Designing a nanobody against a Methanosarcinaceae polyketide cyclase family protein

The target is a Methanosarcinaceae protein annotated as polyketide cyclase / dehydrase and lipid transport.

Target sequence: MHKICTDIVIEAPINEVWDLLTDFHNFETWNPFITKIKGKLELGSKLEVHLHPPGTKGIDMSPVITKVEPFNEFRWIGNLWVKGIFDGEHAFRLEELENGRTRLIQCERFKGILAPLILYVLGEKTRAGFEKMNSSLKNECEKRNKKGFTQCVPSA

Starting nanobody, numbered sequentially: QVQLVESGGGSAQPGGSLRLSCAVSGSDISIQGAGWFRQAPGKQRELVARIGSDGDDTNYADSVKGRFTISRDNGWNTVYLQSNSLKPEDSAVYYCNVYVYRSSGRDLESYWGQGTQVTVSS

Predicted starting complex, target first:
């Protein structure tokens, strides 16, 4: 079992982080790693995703949502289109911290005969991609939070 | 149009119970999950409990585990928070939140209620 995990602390409440993380059609405005994502965040839904790890041309994939827990995590499973059979499970998980902060954890778990080779070739670029996304999400959440917009109960 | 109306708040003694309800109205929506949040004066809003679309996938803040239970009816008409063994620290305005897809829409939408006050006397 091969796994890459990253985490970052975001100075924003968990609902604001979740809202941005799940607002797929706006990913291209802030996300340097997942530059396009289309589809519904529903169990069993198939998404269309473009990944752009640093130093690469990018990869299209069509993962299937396997878990959705609002304000906690969602997961998908997909094949990276590289020769041979290779399955990846990706999880976006949030943990509520004190003082209105959130920990974002991204993990990718790899299965298949080719996993050790692919990790040898692409592992560091994959980790760098997660870290760029983490930083960009943090910056965007904190920018929106600093504008003095308090997440009050929305008016009907 | 989706609307949420919380009820069931009020005053309680320490060790008492309250059952909060969130009435969900709207047509042509697919509810993806719900949560109960709370906000005490001078504090940030915090997640108390959440429940996934299947109704069996629940999670709770550490401060309420074993005391609070989130649930919903089969039609998602009402989301509940059964709040037992109440403490003065549980005093806050409690808000219901749901996530939905509209049948004609592609975006995940989040809706909040107006809130219901819970006050636990010391």
């Amino acid at each position: 079992m091969h796994k890459i995990c990253t985490d970052i602390v975001i100075e924003a409440p968990i609902n604001e982080v979740w809202d941005l993380l799940t607002d797929f059609h706006n990913f291209e405005t802030w996300n340097p790693f997942i530059t396009k994502i289309k589809g519904k965040l529903e169990l069993g839904s198939k998404l269309e995703v473009h990944l752009h790890p640093p130093g690469t041309k990018g990869i299209d994939m069509s993962p299937v949502i396997t878990k959705v827990e609002p304000f906690n995590e969602f997961r998908w499973i997909g094949n990276l289109w590289v020769k041979g059979i290779f399955d990846g499970e990706h999880a976006f998980r949030l943990e509520e911290l004190e003082n209105g902060r959130t920990r974002l954890i991204q993990c990718e778990r790899f299965k298949g005969i080719l996993a050790p080779l692919i990790l040898y070739v692409l592992g560091e670029k994959t980790r760098a991609g997660f870290e760029k996304m983490n930083s960009s999400l943090k910056n965007e959440c904190e920018k929106r939070n600093k504008k003095g917009f308090t997440q009050c109960v929305p008016s009907a | 149009q989706v609307q949420l109306v919380e009820s069931g708040g009020g005053s309680a003694q320490p060790g008492g119970s309250l059952r909060l309800s969130c009435a969900v109205s709207g047509s042509d929506i697919s509810i993806q999950g719900a949560g109960w949040f709370r906000q005490a004066p001078g504090k940030q809003r915090e997640l108390v409990a959440r429940i996934g679309s299947d109704g069996d996938d629940t999670n709770y803040a550490d401060s309420v585990k074993g005391r609070f239970t989130i649930s919903r009816d089969n039609g998602w008409n009402t989301v509940y928070l059964q709040s037992n063994s109440l403490k003065p620290e549980d005093s806050a305005v409690y808000y219901c939140n749901v996530y939905v897809y509209r049948s004609s829409g592609r975006d995940l939408e989040s809706y909040w209620g107006q809130g219901t006050q819970v006050t636990v006397s010391s």

All structures and binding effects described here are predicted by computer, and none has been measured.

The first variant, E109Y in the nanobody's CDR3, scores about level with the starting design. Neither the glutamate nor the tyrosine keeps a steady contact with the target, so the new ring has little to act on. The starting sequence remains the working design.

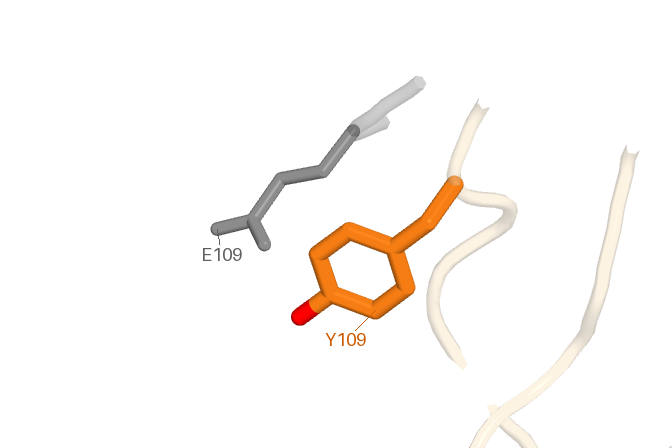
E109Y, with no target residue close enough to draw; close-ups show old side chains in gray, new ones in orange and target residues in blue. Here and below, any dashes link polar atoms that lie close in one sampled model; the text counts only contacts that most of the models share.

Two CDR3 swaps, Y99W and D107Y, together score far below the working design. The original Tyr99 rests against the target's Trp18 and Phe71 and hydrogen-bonds to its Asp19, while the nanobody's Asp107 only grazes the target's His25. The variant cannot be placed reliably on the target. Tryptophan may be too bulky and lacks tyrosine's hydroxyl, but either swap could be responsible.

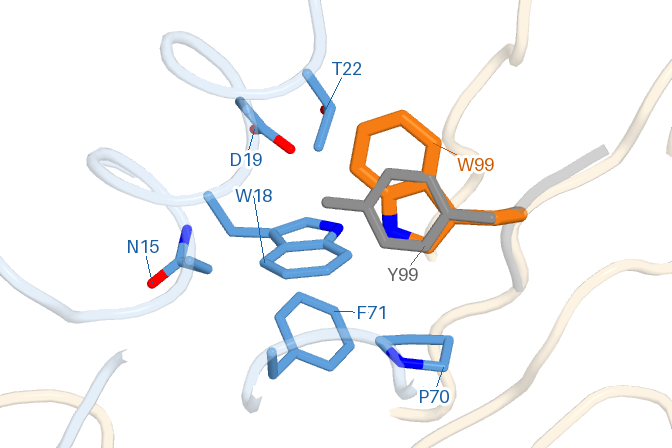
Y99W, laid onto the earlier pose, near the target's Trp18, Asp19 and Phe71.

Pairing Y99R with D107F is strongly disfavored by the calculation. Arginine could in principle pair with the target's Asp19, but no dependable complex emerges to show it. The variant both removes the ring at 99 and puts a hydrophobic one at 107, and the two effects cannot be separated.

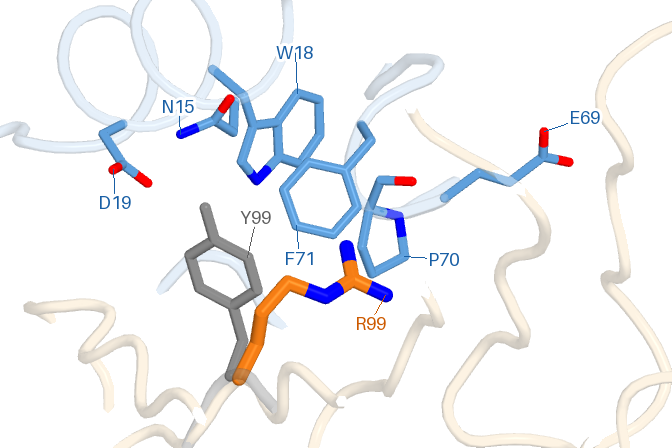
Y99R, laid onto the earlier pose, near the target's Trp18, Asp19 and Phe71.

With D107R and E109Y, predicted binding is much stronger. Where Asp107 hardly met the target, Arg107 forms a salt bridge with the target's Asp23 and lies against its His25. Tyr109 just brushes the target's Ser155. Since E109Y alone made no difference, the likely explanation is a long, positive side chain replacing a negative one near Asp23, although D107R is not tested alone. Both swaps enter the working design.

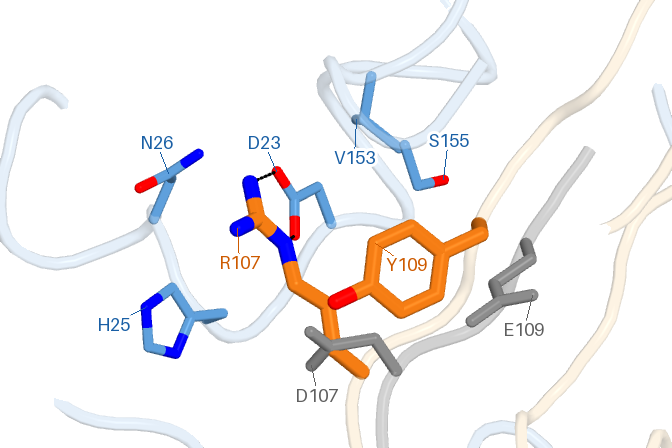
D107R and E109Y, with the target's Asp23, His25 and Ser155.

The CDR3 combination of R107Q and S110H underperforms badly in silico, and its position on the target is uncertain. Neutral glutamine cannot keep Arg107's salt bridge to the target's Asp23, which is a plausible cost. Histidine also adds bulk where Ser110 lightly touched the target's Asp19, so the loss may be shared.

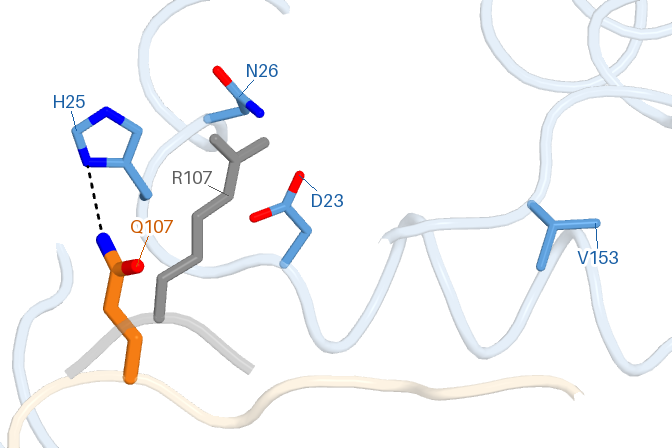
R107Q beside the target's Asp23 and His25.

Y99K, on its own, scores far above the working design. Lys99 turns the hydrogen bond with the target's Asp19 into a salt bridge and still leans on Phe71, though the contact with Trp18 goes. Lysine probably suits this spot because its slim carbon chain can lie along an aromatic ring while its charged tip meets the acid. The earlier arginine was positive too, but differently shaped and accompanied by D107F.

The nanobody's Gln32 also shifts, leaving the target's Glu42 to hydrogen-bond with the backbone of Leu41 and contact Val68 and Pro70. Lys99 is carried forward alongside Arg107 and Tyr109.

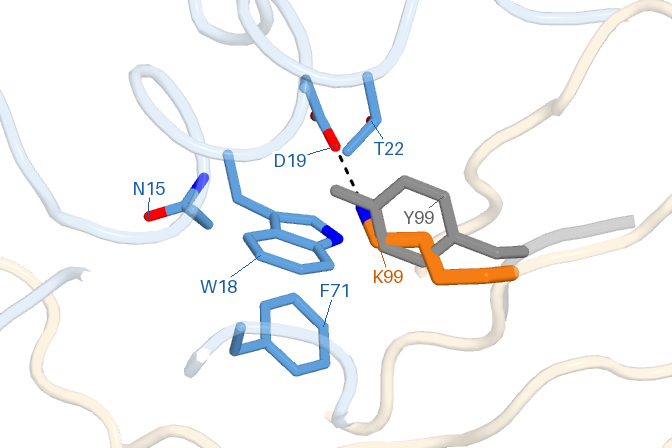
Y99K among the target's Trp18, Asp19 and Phe71.

Predicted binding is much weaker when Y101M and R106D are made together in CDR3. Tyr101 lay across the target's Lys40, Leu41 and Glu42 and hydrogen-bonded to the Leu41 backbone. Methionine, with no ring or hydroxyl, keeps only Lys40. Asp106 retains the arginine's contact with Lys40, adds Gly39 and hydrogen-bonds to the target's His25, but the nanobody's Gln32 loses all its contacts. The missing tyrosine is a suspect, though this pair alone cannot settle it.

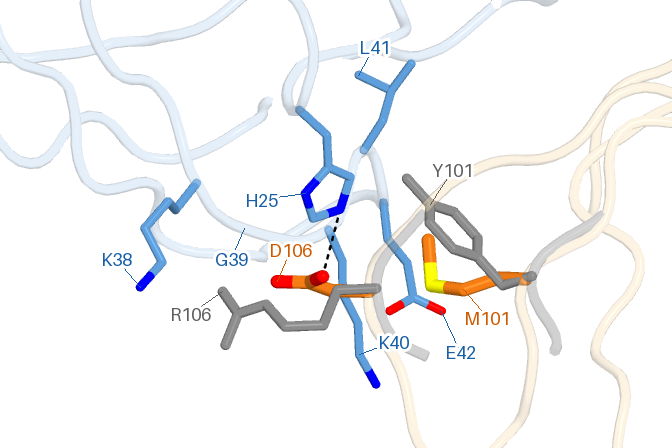
Y101M and R106D, with the target's His25, Lys40, Leu41 and Glu42.

A variant carrying Q32Y in CDR1 and L108T in CDR3 falls far below the working design's score. It yields no trustworthy arrangement on the target. Tyrosine may not fit where Gln32 bonded to the target's Leu41 backbone, and threonine shortens a side chain that skimmed the target's Thr22 and Leu41. Either could matter.

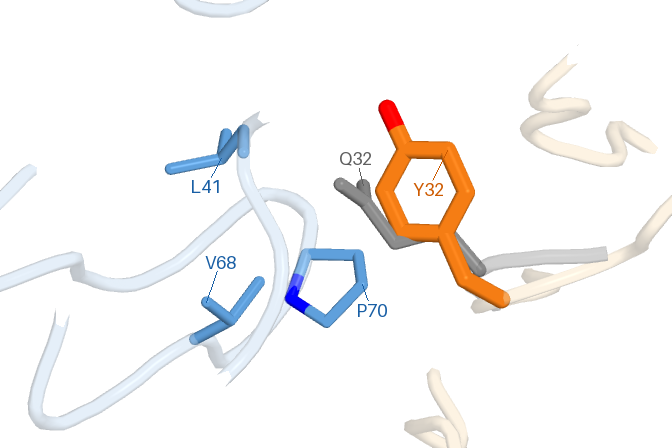
Q32Y, laid onto the earlier pose, near the target's Leu41, Val68 and Pro70.

The calculation strongly disfavors Q32L as a single swap, again without a reliable complex. Leucine might seem a good match for the target's hydrophobic Val68 and Pro70, but its side chain cannot hydrogen-bond to the Leu41 backbone. Together with the tyrosine variant, this suggests the site needs glutamine's slender shape and polar tip.

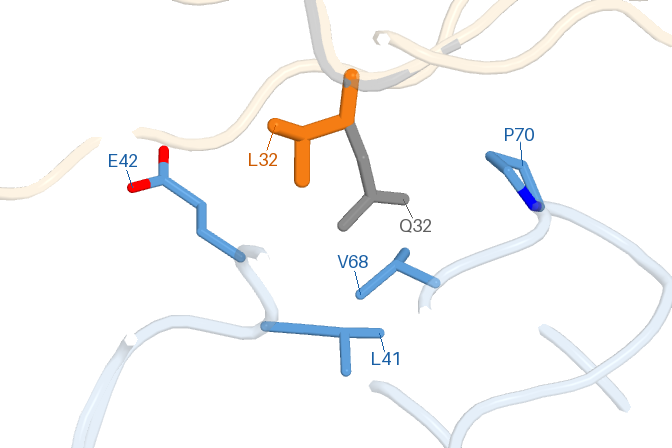
Q32L, laid onto the earlier pose, near the target's Leu41, Val68 and Pro70.

S30Y in CDR1 combined with R106L scores below the working design. Tyr30 makes only the glancing contact with the target's Glu42 that serine made. Leu106 touches the target's Lys38 as well as Lys40, though it offers their charges no partner, and the nanobody's Gln32 slips off the target's Pro70. These small changes do not clearly explain the decline.

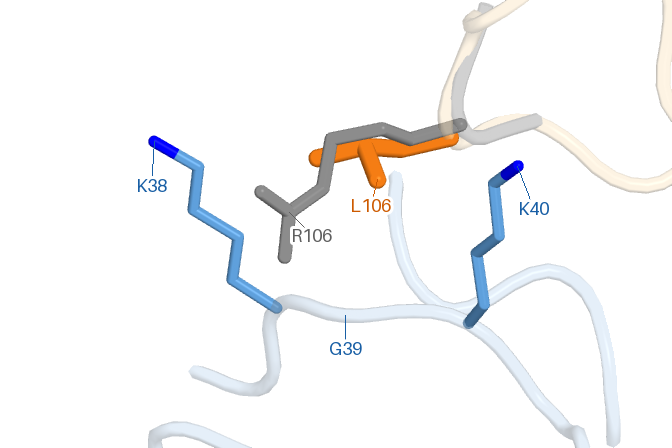
R106L beside the target's Lys38, Gly39 and Lys40.

Y111R, at the end of CDR3, greatly weakens predicted binding and leaves the docking uncertain. Tyr111 had no lasting contact with the target, so the contacts offer no explanation. The ring may help support the nanobody's own loop.

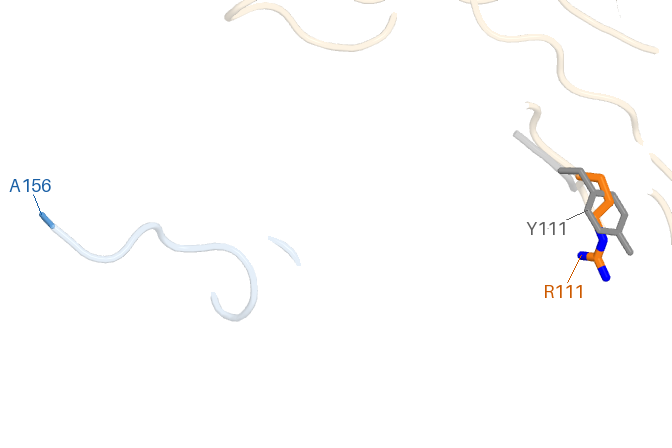
Y111R near the target's Ala156.

R107P with Y109F underperforms by a wide margin in silico, with no credible placement on the target. Proline cannot reproduce Arg107's salt bridge to the target's Asp23, and it constrains the loop's backbone. Phenylalanine only removes a hydroxyl from a ring that brushed the target's tail at Pro154 and Ala156. The proline looks more disruptive, but neither swap is isolated.

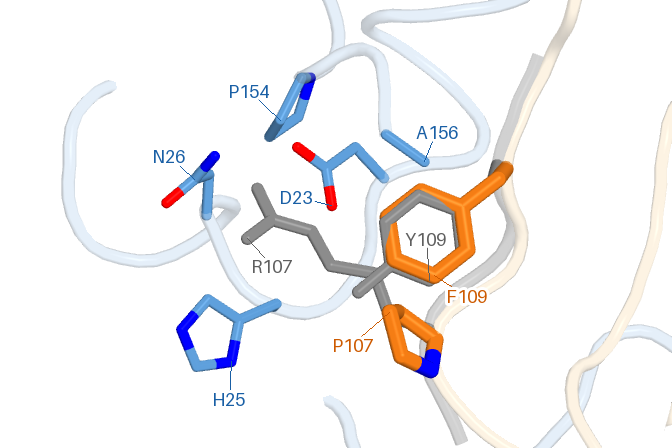
R107P and Y109F, laid onto the earlier pose, with the target's Asp23, His25, Pro154 and Ala156.

In CDR2, N59Y scores far below the working design. Asn59 lightly touched the target's Asn72, whereas the tyrosine finds no stable partner. Elsewhere, the nanobody's Arg50 gains a salt bridge to the target's Glu69 and its Leu47 meets Phe71. However, its Gln32, Tyr101 and Arg106 lose contact with the target's Pro70, Leu41 and Lys40, respectively. The larger ring may shift the nanobody, tightening one side of the interface while loosening the other.

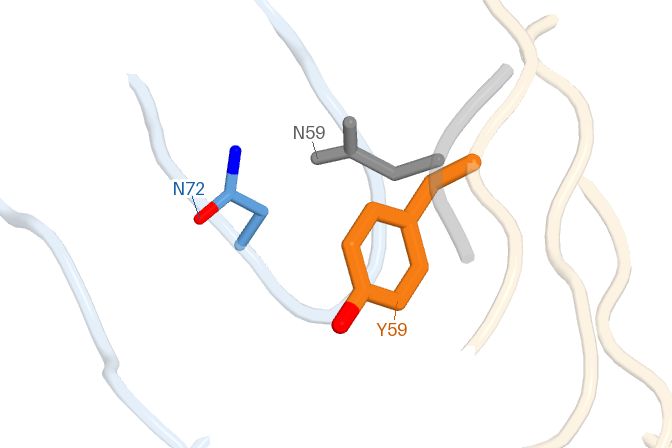
N59Y next to the target's Asn72.

Predicted binding is essentially unchanged by R102D in CDR3. Neither side chain engages the target consistently, which probably explains why reversing the charge matters so little. The nanobody's Lys99 picks up the target's Trp18 while its Arg106 lets go of Lys40. The working design keeps Arg102.

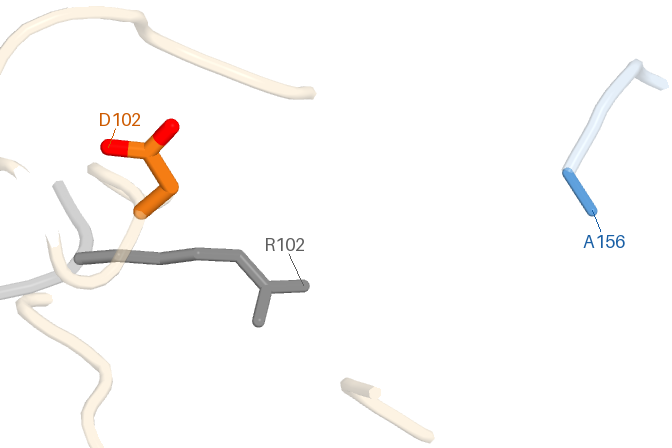
R102D near the target's Ala156.

G105A, also in CDR3, is heavily disfavored by the calculation, and no convincing complex forms. Gly105 made only faint contact with the target's Lys40, too little to explain the result. Glycine allows backbone angles that alanine resists, and the loop may need them to turn.

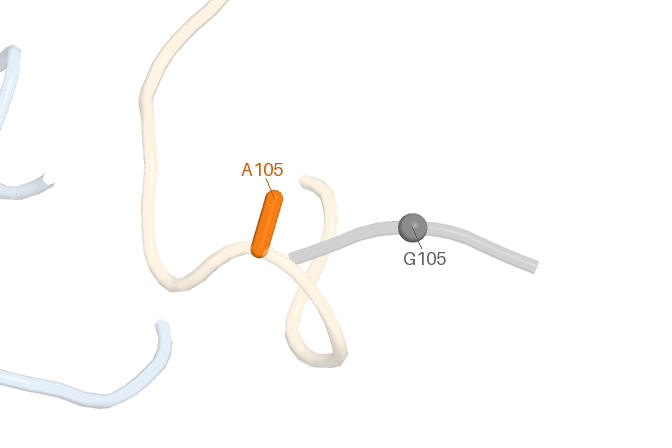
G105A, laid onto the earlier pose, with no target residue close enough to draw.

With G33Y in CDR1, predicted binding is far weaker and the binding position is unresolved. Gly33 sits just within reach of the target's Pro70, next to the nanobody's Gln32. A tyrosine there probably crowds surfaces that already fit closely.

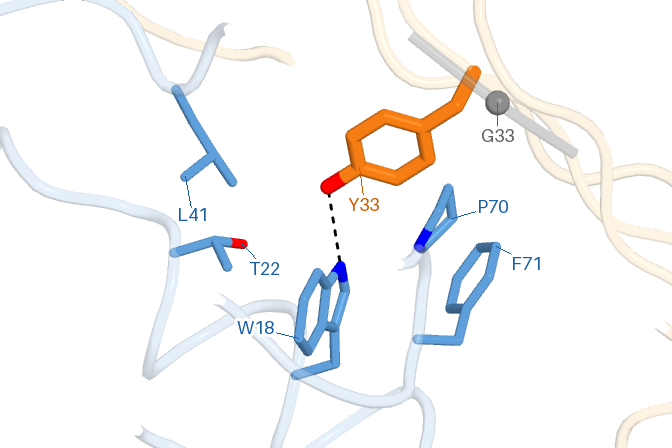
G33Y among the target's Trp18, Thr22, Leu41, Pro70 and Phe71.

R106D, this time alone, outperforms the working design in silico. Arg106 lay against the target's Lys40, placing two positive side chains together. Asp106 instead hydrogen-bonds to the target's His25 and brings a negative charge near Lys38 and Lys40, which probably suits that patch better than arginine or leucine. The nanobody's Asp57 also gains contact with the target's Glu69, while its Tyr101 loses some packing on Leu41 but keeps the backbone bond. The swap is kept, and its result points to Y101M as the damaging half of the earlier pair.

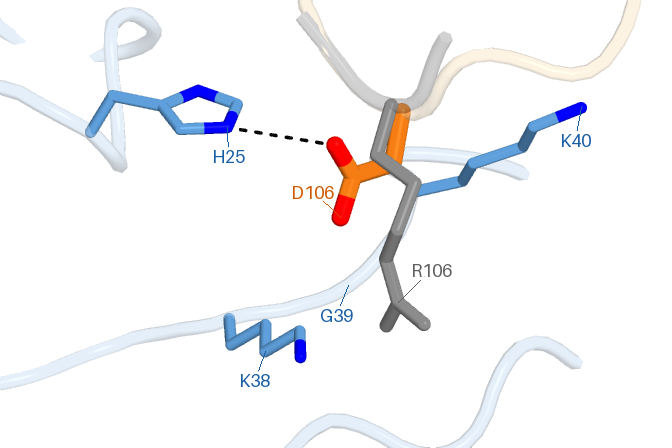
R106D with the target's His25, Lys38, Gly39 and Lys40.

The best design overall carries Y99K, R106D, D107R and E109Y. It scores far above the starting nanobody, and its interface is predicted with confidence.

Final sequence: QVQLVESGGGSAQPGGSLRLSCAVSGSDISIQGAGWFRQAPGKQRELVARIGSDGDDTNYADSVKGRFTISRDNGWNTVYLQSNSLKPEDSAVYYCNVKVYRSSGDRLYSYWGQGTQVTVSS

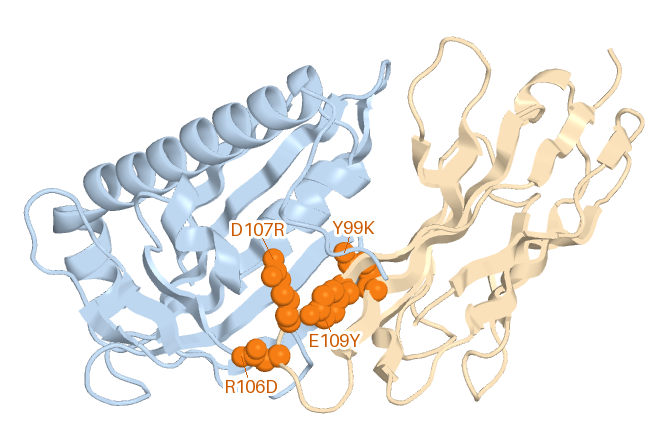
The final complex, with the target in pale blue, the nanobody in pale orange and the side chains changed from the start as orange spheres.

Against this target, the predictions favor a CDR3 whose charges complement the surface: lysine at 99 for the target's Asp19, arginine at 107 for Asp23 and His25, and aspartate at 106 to hydrogen-bond with His25. They also favor keeping Gln32 and Tyr101, whose polar tips both bond to the backbone of the target's Leu41.

The target's Phe71 is a hub for packing, met by the nanobody's Phe37, Arg50, Asn97 and Lys99. Framework residues extend the modelled interface, with Phe37 and Trp112 on the target's Asn15, and Leu47 against Ile14 and backbone-bonded to Glu96. Apart from 99, these positions were never varied, so their ideal side chains are unknown.

The calculations argue against leucine at 32, methionine at 101, added bulk at Gly33, Asn59 or Gly105, and arginine in place of Tyr111. Both variants that give up Arg107 also fare poorly, though each includes a second swap. Positions 102 and 109 tolerate the single swaps tried, but little contact with the target is no guarantee that a residue is free to change.